# Minibinder variants against Streptococcus 5-formyltetrahydrofolate cyclo-ligase

The target is 5-formyltetrahydrofolate cyclo-ligase from Streptococcus.

Target sequence: MNLFLALCYDRGMMKKEIRQEVLNALRTMAPELKRQKDKALLADVVNSPTYQEAQVIATYLSLPTEYQTDDFIQRALSDGKIVVVPKVLAKGNMIFVAYQADNLAVSSFGILEPQSQEEIPKYAIDCLHVPGVAFNEQGFRIGYGGGYYDCYLQDYDGPTFSTIYDCQMKAFVPESHDIAVQEVYRR

Starting binder sequence: MISKKEAFEIFLKQVSELVKKYGNKISSSTARKIAKKGKKIIGLDNNEYYWLKRMIVVLGLDFDDDDDE

Co-folded model of the target and the binder:
Amino acid sequence: MNLFLALCYDRGMMKKEIRQEVLNALRTMAPELKRQKDKALLADVVNSPTYQEAQVIATYLSLPTEYQTDDFIQRALSDGKIVVVPKVLAKGNMIFVAYQADNLAVSSFGILEPQSQEEIPKYAIDCLHVPGVAFNEQGFRIGYGGGYYDCYLQDYDGPTFSTIYDCQMKAFVPESHDIAVQEVYRR
Amino acid sequence: MISKKEAFEIFLKQVSELVKKYGNKISSSTARKIAKKGKKIIGLDNNEYYWLKRMIVVLGLDFDDDDDE
Repeated sequence: MNLFLALCYDRGMMKKEIRQEVLNALRTMAPELKRQKDKALLADVVNSPTYQEAQVIATYLSLPTEYQTDDFIQRALSDGKIVVVPKVLAKGNMIFVAYQADNLAVSSFGILEPQSQEEIPKYAIDCLHVPGVAFNEQGFRIGYGGGYYDCYLQDYDGPTFSTIYDCQMKAFVPESHDIAVQEVYRR
Repeated sequence: MISKKEAFEIFLKQVSELVKKYGNKISSSTARKIAKKGKKIIGLDNNEYYWLKRMIVVLGLDFDDDDDE
């Protein structure tokens, strides 16, 4: 096995192993501890200049293991912010649409889905709240696969931030086209 | 006849059982095939499929970053 093939194999296996380690830690986190961390992370973000200066904030509809964005969305709306959330149109094609609590539809399998079809363009998004599975010290991410956020971020010029737990911090080398998040709030 | 929601819940339960039995021995290629089969059988749109893929990763069925071919 030559060094190039070994490096390609190791990189793929490393990402898979890191995801599994982090997801196992997330699944086993005590619910009370997670709630405390989510509350502290919300305070960290809302007190930041990035949040305070933003009018249009992109975030995401969180999975059960992630930082719970429900409270973040409600706080942003109560602060008079416009919240936008992702909608996947096709492979590699992710857009952001307005979050409207009174205009969400329950998908056919019970998940809330944004009904707006109108894309909010990248230049209108004042800051972008980015999900991921694992993060390194430089702010690079290992996601769930597909590279949706790295692709979206290629031509996004605004501030980016993430809210993560300590167990999501891992050491790894990013790929050449990956985009680091500028601010990582961690608890 | 079962609903789309019921089909989705059954599929996730089957994925969970598969991961418990085989653990991390399931290749990324096999994981991608399982996900695509789920999309087709349940009849998911692209946004629902994006949700499905992330949920099965949470359950322990892993993909590489370029698996949406």

All structures and binding outcomes here are computed predictions, not measurements.

## 1. K4Y

The complex with the binder bearing K4Y is likely far looser than with the starting design, which remains the running best. In binder helix 1, K4 rests against target S108. With tyrosine there is no reliable pose, perhaps because a rigid ring fits poorly where flexible lysine lay.

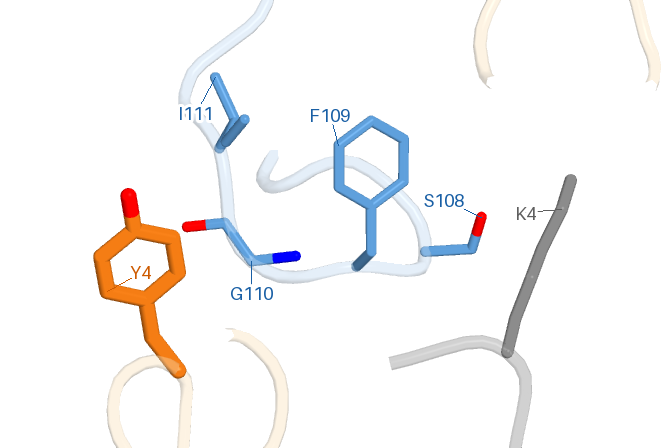
K4Y laid onto the earlier pose near target S108 and F109, with the old side chain gray, the new one orange and target residues blue. These views use one predicted model apiece and draw its polar contacts as dashes; the text follows the consensus of the predictions, so the two can differ.

## 2. V57M

Relative to the running best, V57M is predicted to strengthen the association. Both side chains reach from helix 3 to target Y144, but the longer methionine may fit the ring better. Elsewhere, binder M55 gains target P64, and binder E9 meets target F109 as binder L44 and E48 leave it. V57M is carried forward.

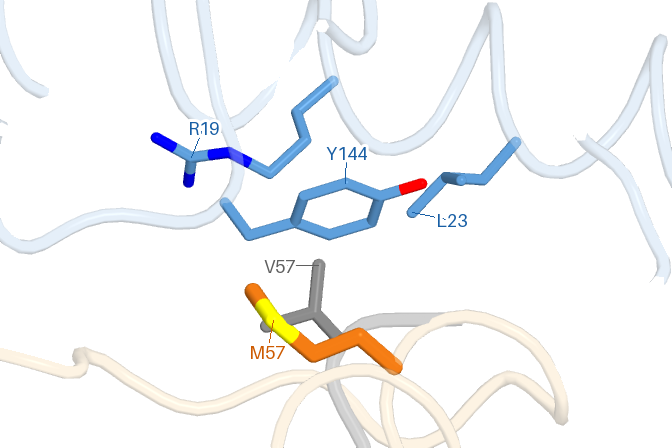
V57M beside target R19, L23 and Y144.

## 3. G60Q

If G60Q is made, the binder is expected to bind far worse. G60, in the loop after helix 3, only grazes target R27, so contacts do not explain why this candidate cannot be placed confidently. The loop may need glycine's small size or backbone freedom.

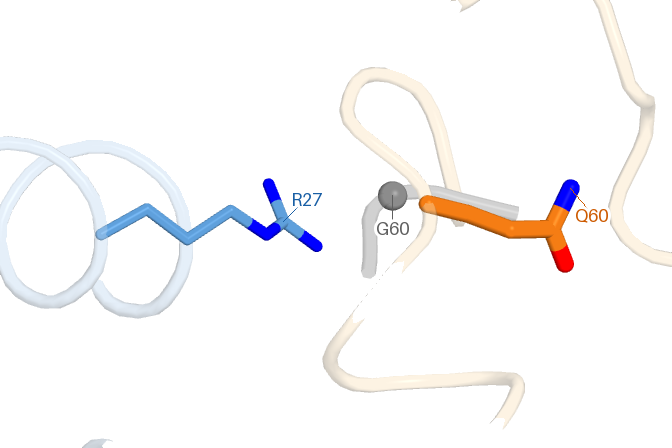
G60Q near target R27.

## 4. E48L

The predicted consequence of E48L is greatly weakened binding. E48, in helix 3, lies against target L112, and the leucine variant has no dependable pose. A hydrophobic neighbour might seem to invite leucine, but the carboxylate may matter in ways this contact does not reveal.

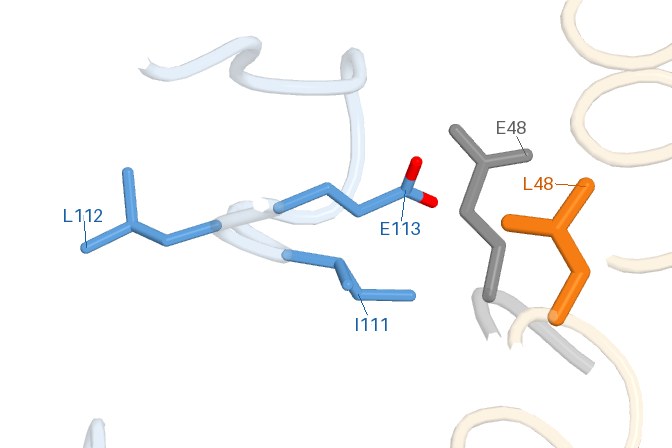
E48L with target I111, L112 and E113.

## 5. N46W+N47V+W51L

The complex bearing N46W+N47V+W51L is likely much looser than with the running best. In helix 3, N46 and N47 hydrogen-bond to the backbone of target L89 and V88, respectively, while W51 touches target L63, F109 and I111. No convincing pose emerges. Losing the amides or the large ring could be responsible, but no mutation is tested alone.

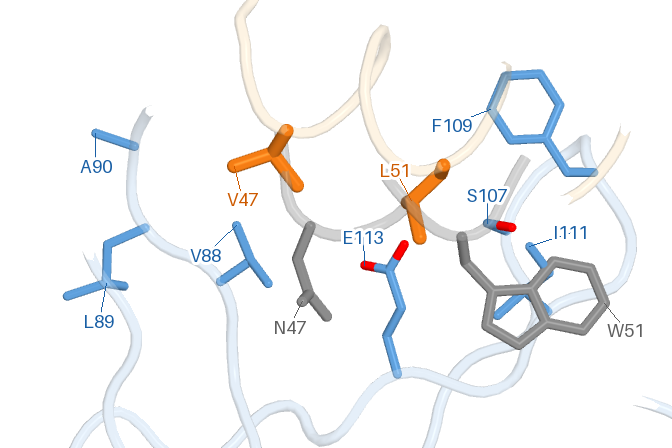
W51L and N47V among target V88, L89, F109 and I111.

## 6. F8A+W51Y+D66E

Relative to the running best, F8A+W51Y+D66E leaves the predicted association about the same. In helix 1, A8 keeps target F109 but loses L112. Binder Y51 also keeps target F109, giving up L63 and I111. Binder loop residue 66 trades a backbone hydrogen bond to target K91 for contact with G145. New hydrogen bonds from binder R54 and D65 to the backbone of target G145 and Y144 may offset the losses. The mutations are not kept.

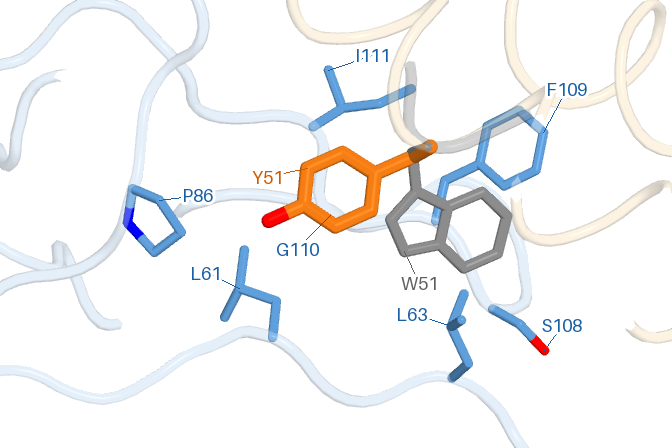
W51Y among target L61, L63, F109 and I111.

## 7. Y50F+M55V+D62Q

With Y50F+M55V+D62Q, the binder is expected to bind far worse. In helix 3, Y50 touches target V88 and Y148, and M55 touches target L63 and P64. Binder loop residue D62 meets target K16 and Q20. The candidate loses a hydroxyl, side-chain reach and a negative charge at once, and without a reliable pose the cause stays open.

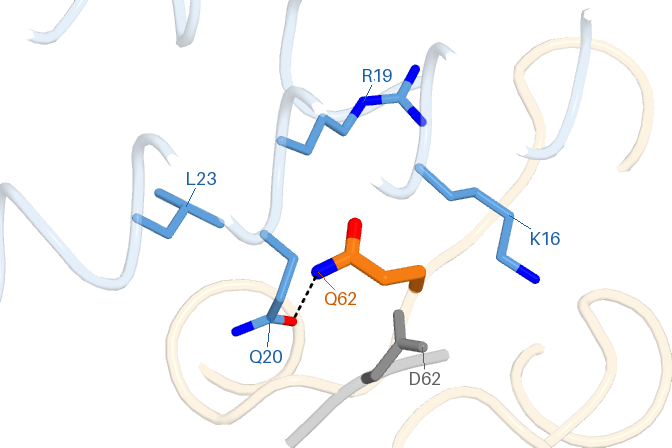
D62Q near target K16, R19 and Q20.

## 8. L59A

The modelled consequence of L59A is roughly preserved binding. Leucine and alanine alike only brush target R27 from helix 3, suggesting that this side chain adds little to the interface. The running best keeps L59.

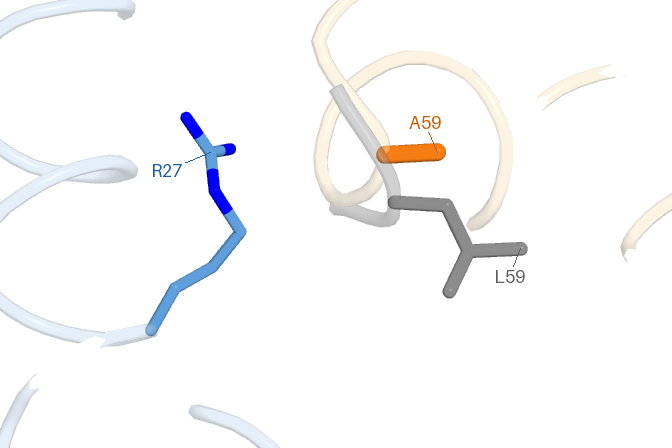
L59A near target R27.

## 9. M57E

The complex bearing M57E is likely far looser than with the running best. Binder M57 lies on target Y144, whereas glutamate yields no trustworthy pose. Since valine and methionine are both accommodated, the cost of burying a charge is a plausible reason.

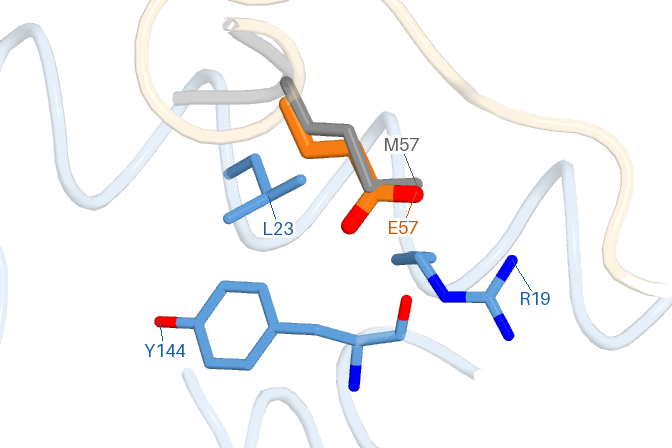
M57E beside target R19, L23 and Y144.

## 10. V58I

Relative to the running best, V58I makes little difference to the predicted association. V58, in helix 3, touches target L63 and T65 and makes a backbone hydrogen bond to target R27. Isoleucine retains that bond and L63, exchanging T65 for packing against R27. One extra carbon seems tolerable, but V58 stays.

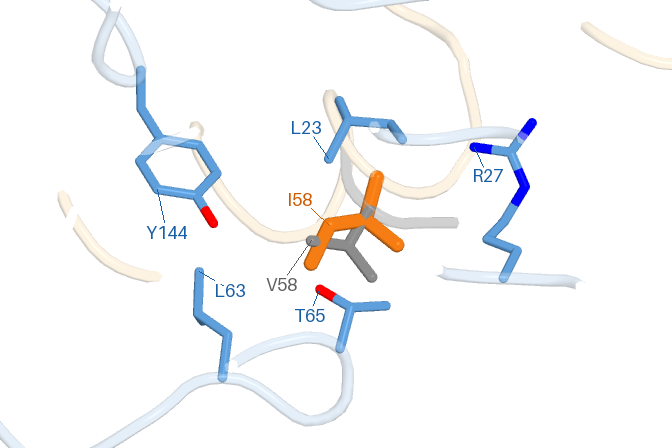
V58I among target R27, L63 and T65.

## 11. K4M

If K4M is made, the binder is expected to bind far worse. In the running best, K4 only skims target L112, so contacts do not explain the lack of a reliable pose with methionine. Tyrosine fares similarly, which suggests that lysine's charge or polarity matters beyond its shape.

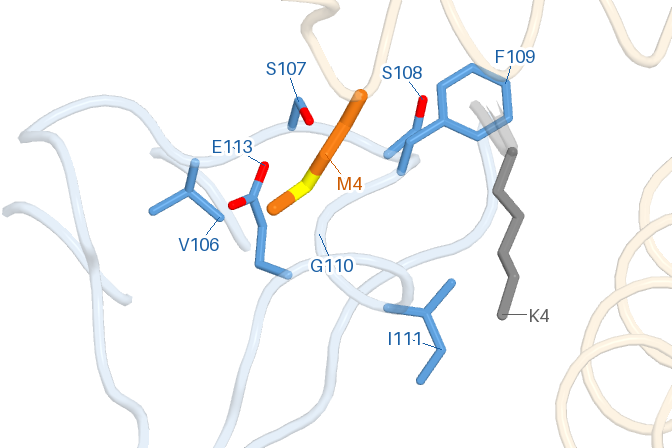
K4M laid onto the earlier pose near target S108, F109 and E113.

## 12. V58F

The predicted consequence of V58F is weakened binding. Phenylalanine keeps the backbone bond to target R27 and contact with T65, but leaves L63 for L23 and L26. Binder M55 loses target P64, and binder E9 loses target F109. The ring may be too bulky to preserve the surrounding fit.

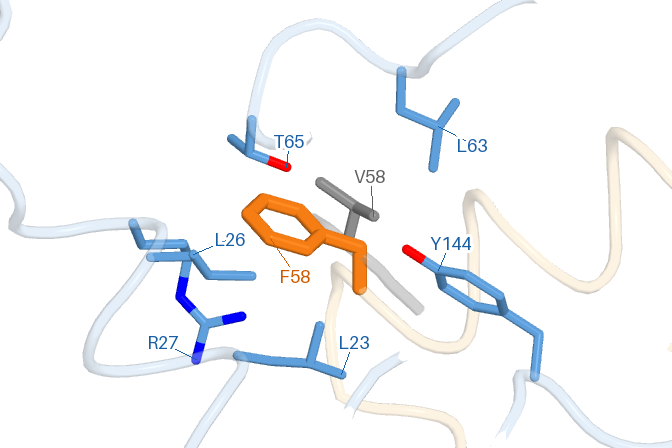
V58F among target L23, L26, R27, L63 and T65.

## 13. V58W

The complex bearing V58W is likely looser than with the running best. Tryptophan lies against target R27 and T65 and retains the backbone bond. As with phenylalanine, it loses target L63, and binder M55 loses target P64. Both rings appear oversized here, even though each comes with a salt bridge from binder R54 to target E66.

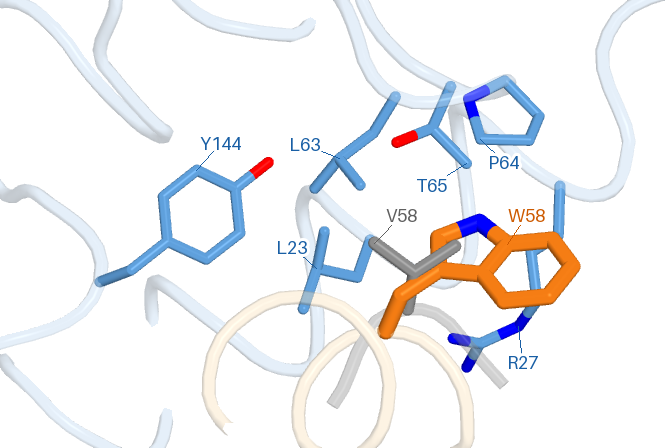
V58W among target R27, L63, P64 and T65.

## 14. W51Y

Relative to the running best, W51Y is predicted to strengthen the association. Tyrosine keeps target I111 but loses L63 and F109, while binder R54 and D65 gain hydrogen bonds to the backbone of target G145 and Y144. The same bonds appear in candidate 6, so tyrosine may let the binder settle against that target loop. W51Y joins V57M in the running best.

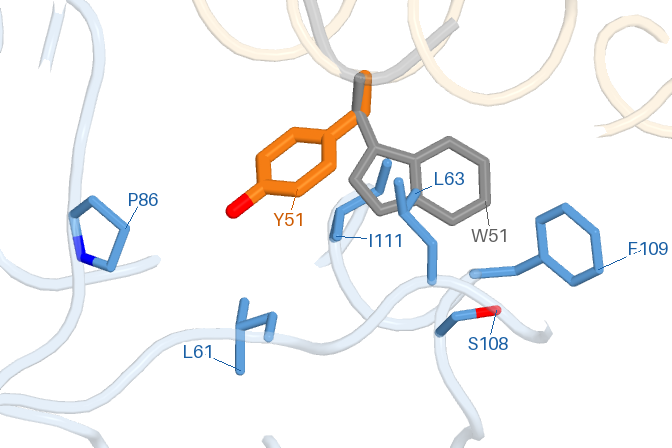
W51Y with target L63, P86, F109 and I111.

## 15. F8V

If F8V is made, the binder is expected to bind about equally well. Valine holds target F109 but no longer reaches I111 or L112. The pose shifts, bringing binder K4 and K5 onto target S108, while binder D64 loses its salt bridge to target R19. Gains and losses may cancel, and the running best is unchanged.

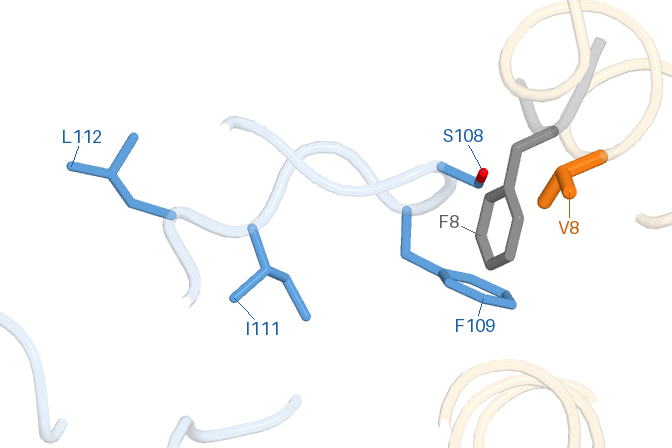
F8V beside target S108, F109, I111 and L112.

## 16. Y51F

The computed consequence of Y51F is weakened binding. Phenylalanine touches target L63 and F109 as well as I111, but the pose shifts. Binder N47 loses its backbone-to-backbone bond with target V88, and binder R54 loses its bond to target G145. Tyrosine's hydroxyl may help position the binder, although it has no evident hydrogen-bond partner on the target.

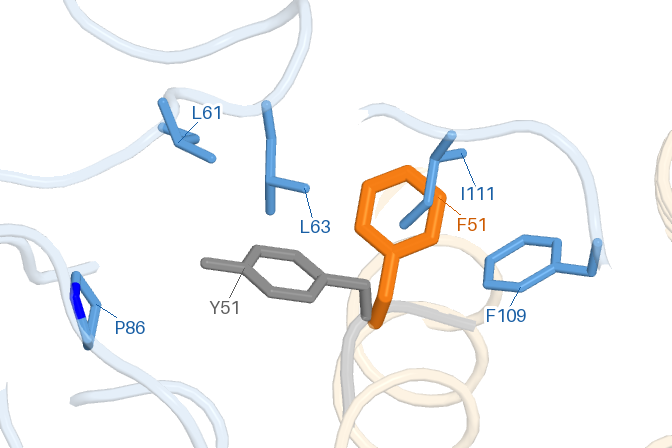
Y51F among target L63, F109 and I111.

## 17. F8V+Y51W+D66E

The complex bearing F8V+Y51W+D66E is likely tighter than with the running best. In a shifted pose, binder W51 adds target L61, L63 and F109 to I111 and hydrogen-bonds to target E113. Binder V8 retains only target F109. Binder E66 gives up aspartate's contacts with target G145 and G146 and scarcely reaches K91.

All three mutations are kept. Since F8V alone is neutral and tryptophan trails tyrosine in candidate 14, the gain probably depends on the combination.

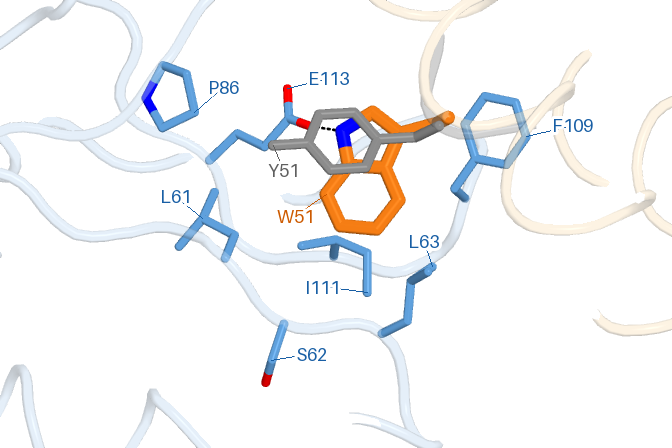
Y51W among target L61, L63, F109, I111 and E113.

## What the target wants from a binder

Candidate 17 is the overall best. It differs from the start by F8V+V57M+D66E and is predicted to bind far better, with a confidently modelled interface.

Final binder sequence: MISKKEAVEIFLKQVSELVKKYGNKISSSTARKIAKKGKKIIGLDNNEYYWLKRMIMVLGLDFDDEDDE

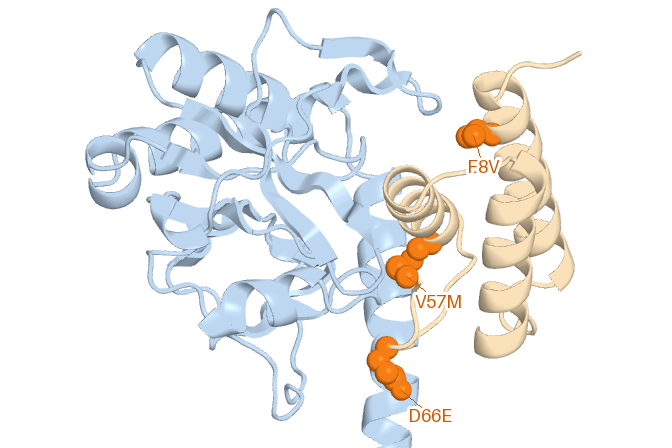
The final complex, with the target pale blue, the binder pale orange and side chains that differ from the start as orange spheres.

The predictions favor an interface carried by binder helix 3. N46 and N47 offer amides to the backbone of target L89 and V88, while binder Y50, R54 and M55 cover target Y148, Y144 and L63. Binder position 51 suits an aromatic ring with a polar group, tyrosine or tryptophan depending on the accompanying mutations. Position 57 favors methionine against target Y144, and position 58 a compact valine or isoleucine.

Outside that helix, the predictions favor lysine at binder position 4 and glycine at 60, and accept phenylalanine or valine at 8 against target F109. In the final model, acidic binder residues D62 and D64 pair with target R19.

The predictions disfavor glutamate at binder position 57, aromatic bulk at 58, phenylalanine at 51, leucine at 48, glutamine at 60, and tyrosine or methionine at 4. N46W+N47V+W51L and Y50F+M55V+D62Q are disfavored as sets, with the share of each mutation unresolved.